User: How does this antibody Fv sit on its target, a self-protective colicin-like immunity protein from Bacteroidota?

Target: MNKTIEQLKGLLAEFFKYYKYKDAVNKIKDLKTSGKLSDEVWDKIKNLINDRDLPKGQALNLVAFDANLPLDEDTEDEAYKWLDLFISNIESNEIIEY

Starting design: VH: EVQLQQSGAEIVRSGASVKLSCAASGFTVESVTMHWVKQRPEQGLEWIGWIFQLLELEAYAPKFQGKATMTADTSSNTAYLQLSRLTSEDTAVYFCNGLIKDPRGDYSDYWGQGTTLTVSS VL: DVLMTQTPLSLPVSLGDQASISCRSSQSIDEDTVGNGLEWYLQKPGQSPKLLIYKLSTRASGVPDRFSGSGSGTDFTLKISRVEAEDLGVYYCFQYDVDPSTFGGGTKLEIK

Folding the sequences together gives this model.
């Protein structure tokens, strides 16, 4: 659990350090399809978000601080919507940005 | 205070292997993308690769695949660069580097001081 | 591999001059990607490199505003509006958007 949260933090912080949203997502997609980002790690991250298992306030912190991106409202609900879209975009053939 | 402290100069015989270290303080080495850079005498900078241990991700420049192996040890908070089958072409200074985000969200780069490797025949 | 070609190899200046250093990539690089992945470093003699500019044009912490980065496509430029003694050394461009990441060959900024 704690390791999976730290892995999600790292994924957001390190990829959004340099890249705009679309480029960051595309690079993560490449890592996933090539097998460099393991399916086990990715599935744990997905389950953490899908099941809303982040500690209170952590979803907001992941988006607003680690990814350093603005939300329409600084709420856990908006942060989880952002994370849902992030997961969906990595797993789909097209990218939808809000 | 963030610091990267690299191991001391090495003189190693051709054909042997060496493992260079980069000890981190002020941040957790596994949670930062760590880069390694080579600089031959009177030459420019050459990118070796990066490692992001928390996600078990790494990439090597093609020239260094099979030559270099990057690892990180969480317990000692240290990144390592192992170089194998050493030749005179491996004589160089080797740097480690990381880009660290402070609490305000600003990035600062940190470099180790470099380790001089000399490969003797 | 993306080859980053720097010109000039050596740039002699007088203190207070403007200086311009060019970096060209061997491939036409996506502006949305490479522009964000271009960095400039200064290495003074006997020292480790230091980051000056990241994301094409963003100055790193503590870097004076006399340094500016720009460019697009295959052509990138670092400008120094008034060269000071502490600016002397070797400048490198670096790209990290196209694997493998690559450095330019360096430009030595030195006194005439």

Model: None of these designs has been made or assayed, so structures and outcomes alike are predictions. Numbering runs sequentially along each chain, not by an antibody scheme.

Heavy F52, L54, L55 and L57 of CDR-H2 lie against the target helix from E6 to E14 and nearby L31, K36 and L37. Heavy L99 in CDR-H3 covers target K17 and Y18, while light K55 and Y96 also meet that tyrosine. Each mutant is built on, and compared with, the best design so far, the incumbent.

User: What do heavy L54S, L55E and Y107V do?

Model: The mutant underperforms badly in silico. The leucines rest on target E6, Q7 and L11, and the tyrosine on K17; after the swaps, the antibody cannot be reliably placed. Losing nonpolar cover may be responsible, though no swap is isolated.

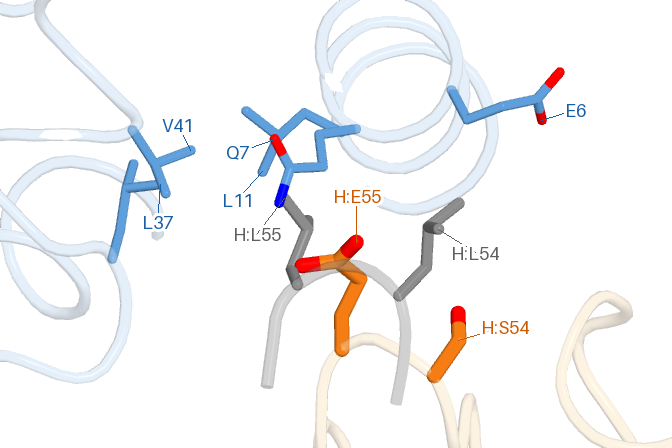
Heavy L54S and L55E, old side chains gray and new ones orange, appear with target E6, Q7 and L11 in blue. Here and below, any dashes link polar atoms that lie close in one sampled model; some don't hold up in repeat predictions, and the text doesn't count them.

User: And heavy F52W with L57F?

Model: This also underperforms by a wide margin. Heavy F52 lies over target G10 and E14, and heavy L57 against L31, K36 and L37. Bulkier rings may not fit there, but the mutant has no dependable pose to inspect.

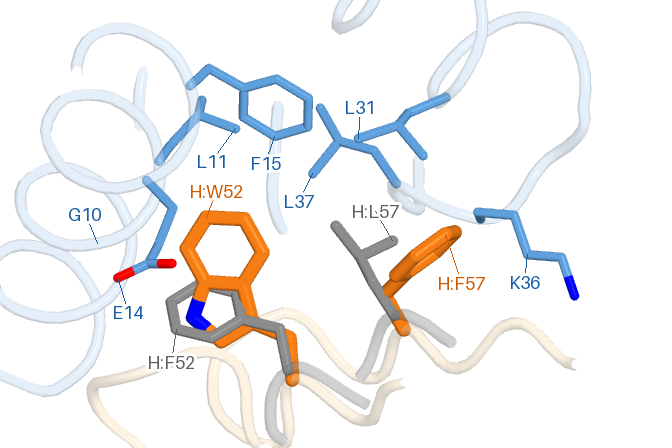
Heavy F52W and L57F are shown with target G10, E14, L31, K36 and L37.

User: What about heavy T33I with light V34E and N36G?

Model: It outperforms the start in silico and becomes the incumbent. In CDR-H1, heavy I33 trades a side-chain hydrogen bond to target E14 for packing, keeping its backbone bond. In CDR-L1, light E34 gains a backbone bond to target K20, while light position 36 stays unengaged. Heavy F52 also reaches target F15, and light K55 loses its bond to target K17. The new contacts plausibly outweigh the losses, but the credit cannot be divided.

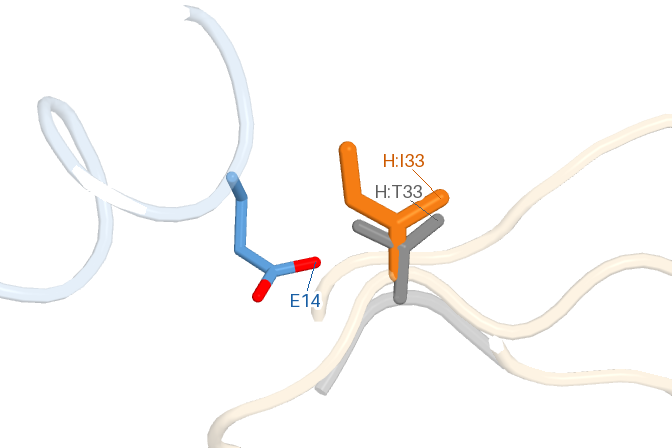
Heavy T33I is shown beside target E14.

User: How do heavy S31H and light T33Y and Y96V fare?

Model: They roughly match the incumbent, which stays. Heavy position 31 remains peripheral, and light Y33 leans on target K22 where threonine grazed K20. In CDR-L3, light V96 gives up a hydrogen bond to target Y18 and packing on Y19, but still touches Y18 and bonds to Y19 through its backbone. Gains and losses may cancel.

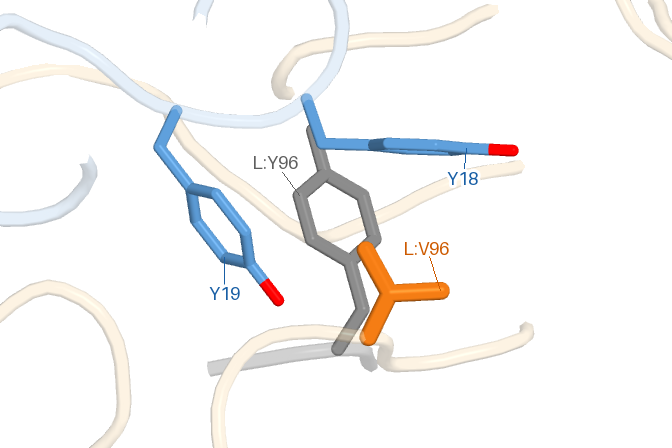
Light Y96V is shown with target Y18 and Y19.

User: And heavy L54I with light D30S and Y96F?

Model: The prediction hardly moves. Heavy I54 reproduces leucine's contacts with target E6 and Q7. Light S30 removes a negative charge near target D23, while light F96 loses the same contacts valine did. None is carried forward.

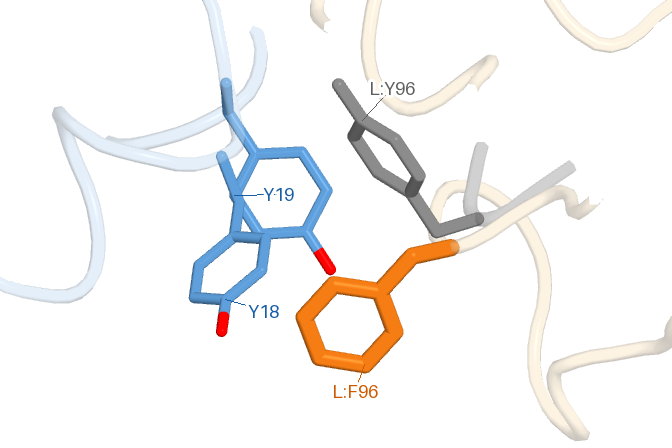
Light Y96F appears beside target Y18 and Y19.

User: What happens with heavy L99F and Y107Q?

Model: It is about a tie, so the incumbent stands. Both CDR-H3 positions still press on target K17, and heavy F99 retains the backbone bond there and the contact with Y18. Lysine's long carbon chain seems to accept varied neighbours.

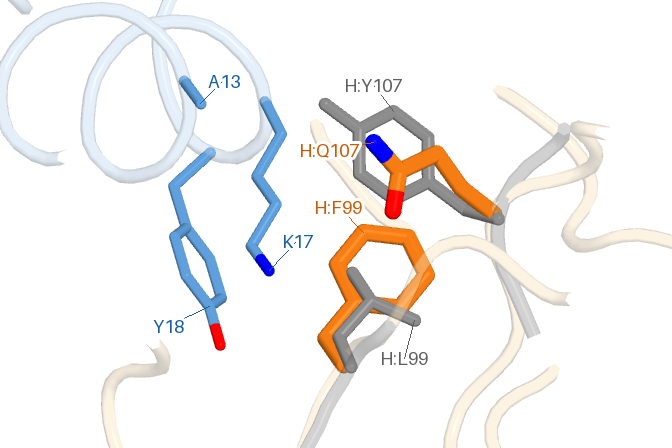
Heavy L99F and Y107Q are shown with target A13, K17 and Y18.

User: What about heavy L55Y with light K55Y and Y96V?

Model: This mutant underperforms severely in silico, with no trustworthy pose. In the incumbent, heavy L55 sits on target Q7 and L11, and light K55 in CDR-L2 touches target Y18 and bonds to the F16 backbone. Since light Y96V is tolerated in an earlier mutant, suspicion falls on the bulky new tyrosines.

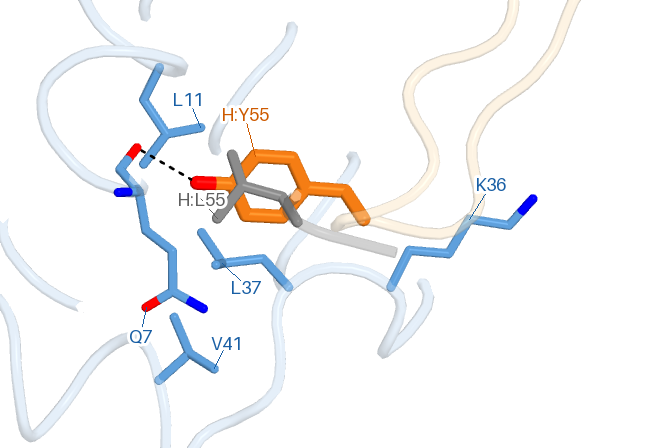
Heavy L55Y is shown among target Q7, L11, K36, L37 and V41.

User: And heavy E58Y, P103H and R104H?

Model: They make no appreciable difference and are dropped. Before and after, heavy position 58 only brushes target K36, 103 skims target F65, and 104 has no lasting contact, suggesting these side chains contribute little.

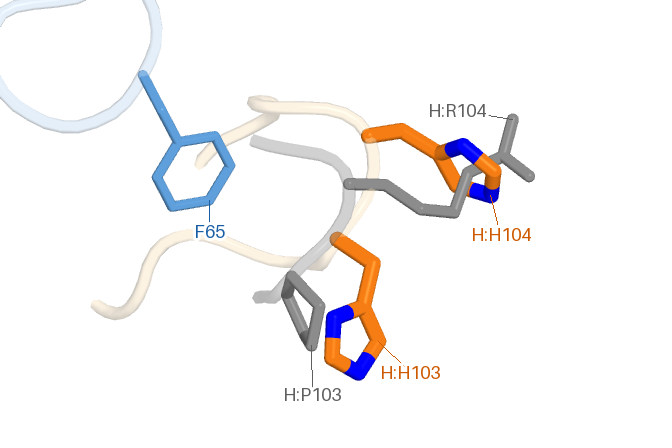
Heavy P103H and R104H appear with target F65.

User: What do light D32T and P100I do?

Model: Together they outperform the incumbent in silico and are kept. Where aspartate grazed target K22, light T32 packs against D23 and forms a backbone-to-backbone bond with K20. Light D30 also bonds to target K20, and light T33 settles on Y18 and Y19, although heavy I33 and F52 lose contacts around target E14. Removing an acid may let CDR-L1 approach target D23. Light position 100 has no steady contact either way, but could act indirectly.

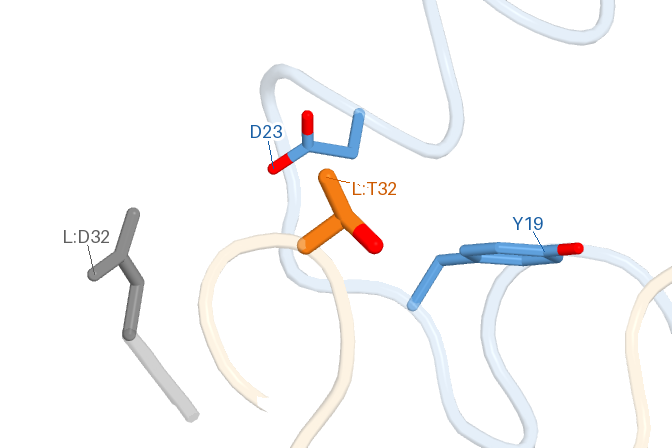
Light D32T is shown with target Y19 and D23, the old binder laid onto the new pose.

User: How about light T32D, Y96F and V98P?

Model: The mutant comes out level, leaving the incumbent in place. Light D32 forfeits threonine's contacts, and light P98 loses valine's packing on target F15 and bond to Y19. As the pose shifts, light F96 exchanges a hydrogen bond to target E14 for contacts with Y19, and heavy H35 bonds to target Y18, perhaps compensating.

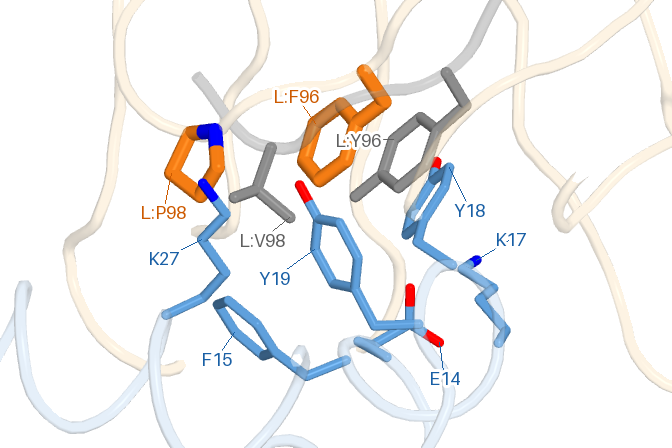
Light V98P and Y96F are shown with target E14, F15, Y18, Y19 and K27.

User: And heavy K101Y with light G37E and V98H?

Model: That combination underperforms in silico. Heavy Y101 loses lysine's packing and hydrogen bond at target F65. Light H98 merely brushes target K27, whereas valine nestles among F15, Y19 and K27. In the shifted pose, light E37 reaches target Y19 and D23, unlike glycine, but sets acid against acid. Any of these could hurt.

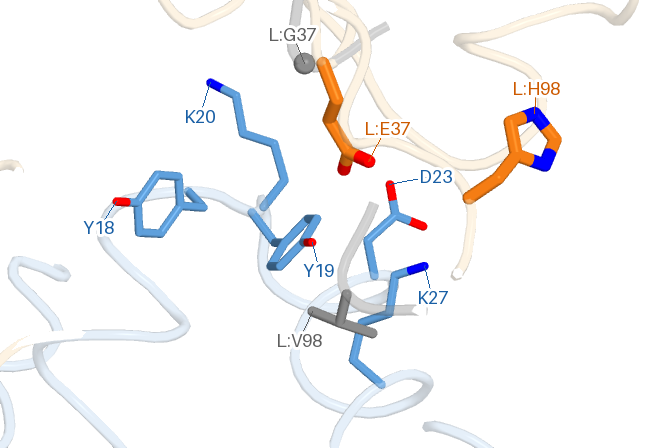
Light V98H and G37E appear with target Y19, D23 and K27, the old binder overlaid on the new pose.

User: What about heavy I33M with light T33D and D99S?

Model: It performs on a par with the incumbent and is not kept. Heavy M33 covers target E14 as isoleucine does. Light D33 leaves target Y18 and Y19, and light S99 loses a salt bridge to target K27. Heavy F52 regains target E14, but the contacts do not readily explain why the losses cost so little.

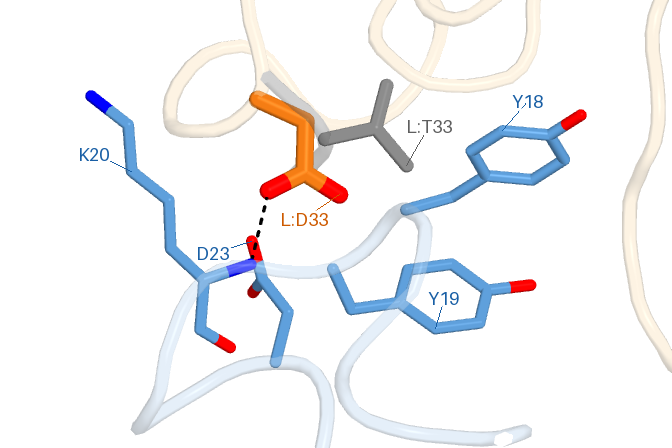
Light T33D is shown with target Y18, Y19, K20 and D23.

User: How do light D30S, Y96F and V98P fare?

Model: This mutant outperforms the incumbent in silico and replaces it. Light S30 hydrogen-bonds to target D23, replacing a backbone bond to K20. In a shifted pose, light F96 drops the bond to target E14 and covers both Y18 and Y19, while light P98 leaves target F15 and Y19 to rest on K27 and L31. Heavy I33 and H35 also engage target Y18. All three swaps appear in earlier ties, so context seems to matter, perhaps through having neutral side chains at both light 30 and 32.

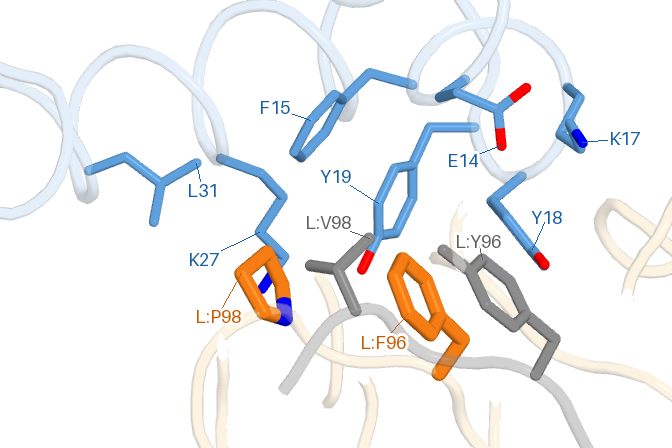
Light V98P and Y96F appear with target Y18, Y19, K27 and L31.

User: And light E34P with G35N?

Model: In silico, the pair underperforms sharply. Light E34 lies along target K20 and K22 and bonds to the backbone of K22 and D23; proline keeps none of this. Light N35 loses glycine's faint touch on target D23, and light G36 its bond there. Adding proline and removing glycine may deny the loop its shape.

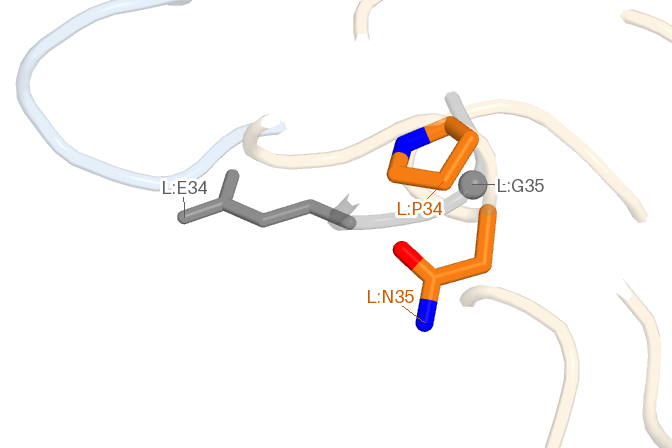
Light E34P and G35N are shown with the old binder laid onto the new pose and no target residue close enough to draw.

User: What about heavy H35V with light S30T and G35D?

Model: The mutant greatly underperforms the incumbent. Heavy V35 loses the hydrogen bond to target Y18, and light T30 the one to D23. Light D35 gains a bond to the target K20 backbone but brings negative charge near D23, and light E34 lets go of target K22. Lost bonds and repulsion may both contribute.

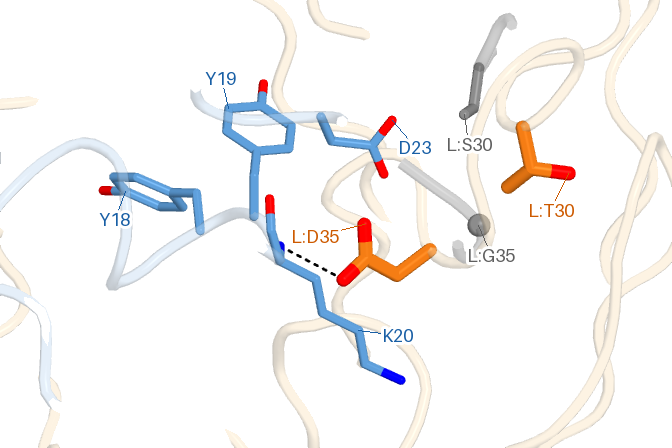
Light G35D and S30T are shown with target Y18, Y19, K20 and D23.

User: Which design is best overall?

Model: The one carrying heavy T33I and light D30S, D32T, V34E, N36G, Y96F, V98P and P100I. It far outperforms the start in silico, with a confidently predicted interface.

Final design: VH: EVQLQQSGAEIVRSGASVKLSCAASGFTVESVIMHWVKQRPEQGLEWIGWIFQLLELEAYAPKFQGKATMTADTSSNTAYLQLSRLTSEDTAVYFCNGLIKDPRGDYSDYWGQGTTLTVSS VL: DVLMTQTPLSLPVSLGDQASISCRSSQSISETTEGGGLEWYLQKPGQSPKLLIYKLSTRASGVPDRFSGSGSGTDFTLKISRVEAEDLGVYYCFQFDPDISTFGGGTKLEIK

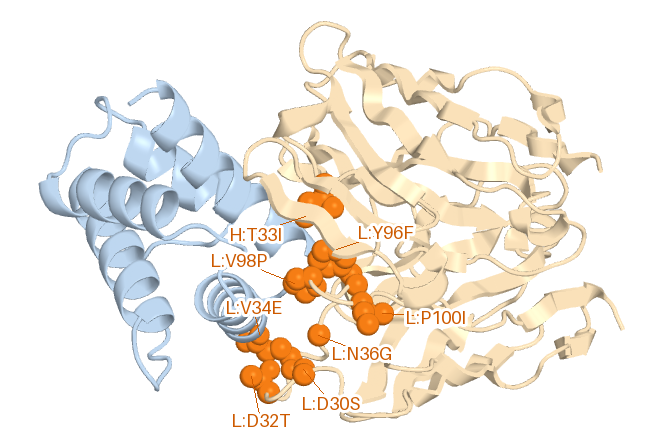
The final complex shows the target in pale blue and the binder in pale orange, with changed side chains as orange spheres.

User: What does this target want from a binder?

Model: The predictions favor surrounding target Y18 with nonpolar side chains at heavy 33, heavy 99 and light 96, plus light K55 and a hydrogen bond from heavy H35. They favor retaining heavy F52 and aliphatic residues at heavy 54, 55 and 57, with heavy K101 reaching target F65. Near target D23, they prefer small hydroxyl side chains at light 30 and 32, and glycines at light 35 and 36. Acids fit where they find partners: light E34 at the target backbone, and light D97 and D99 at target K27 and K36.

Because the swaps come in groups, the warnings are inferences: avoid enlarging the CDR-H2 patch's side chains or making them polar, stiffening CDR-L1 at light 34 and 35, or placing acids at light 35 or 37 beside target D23.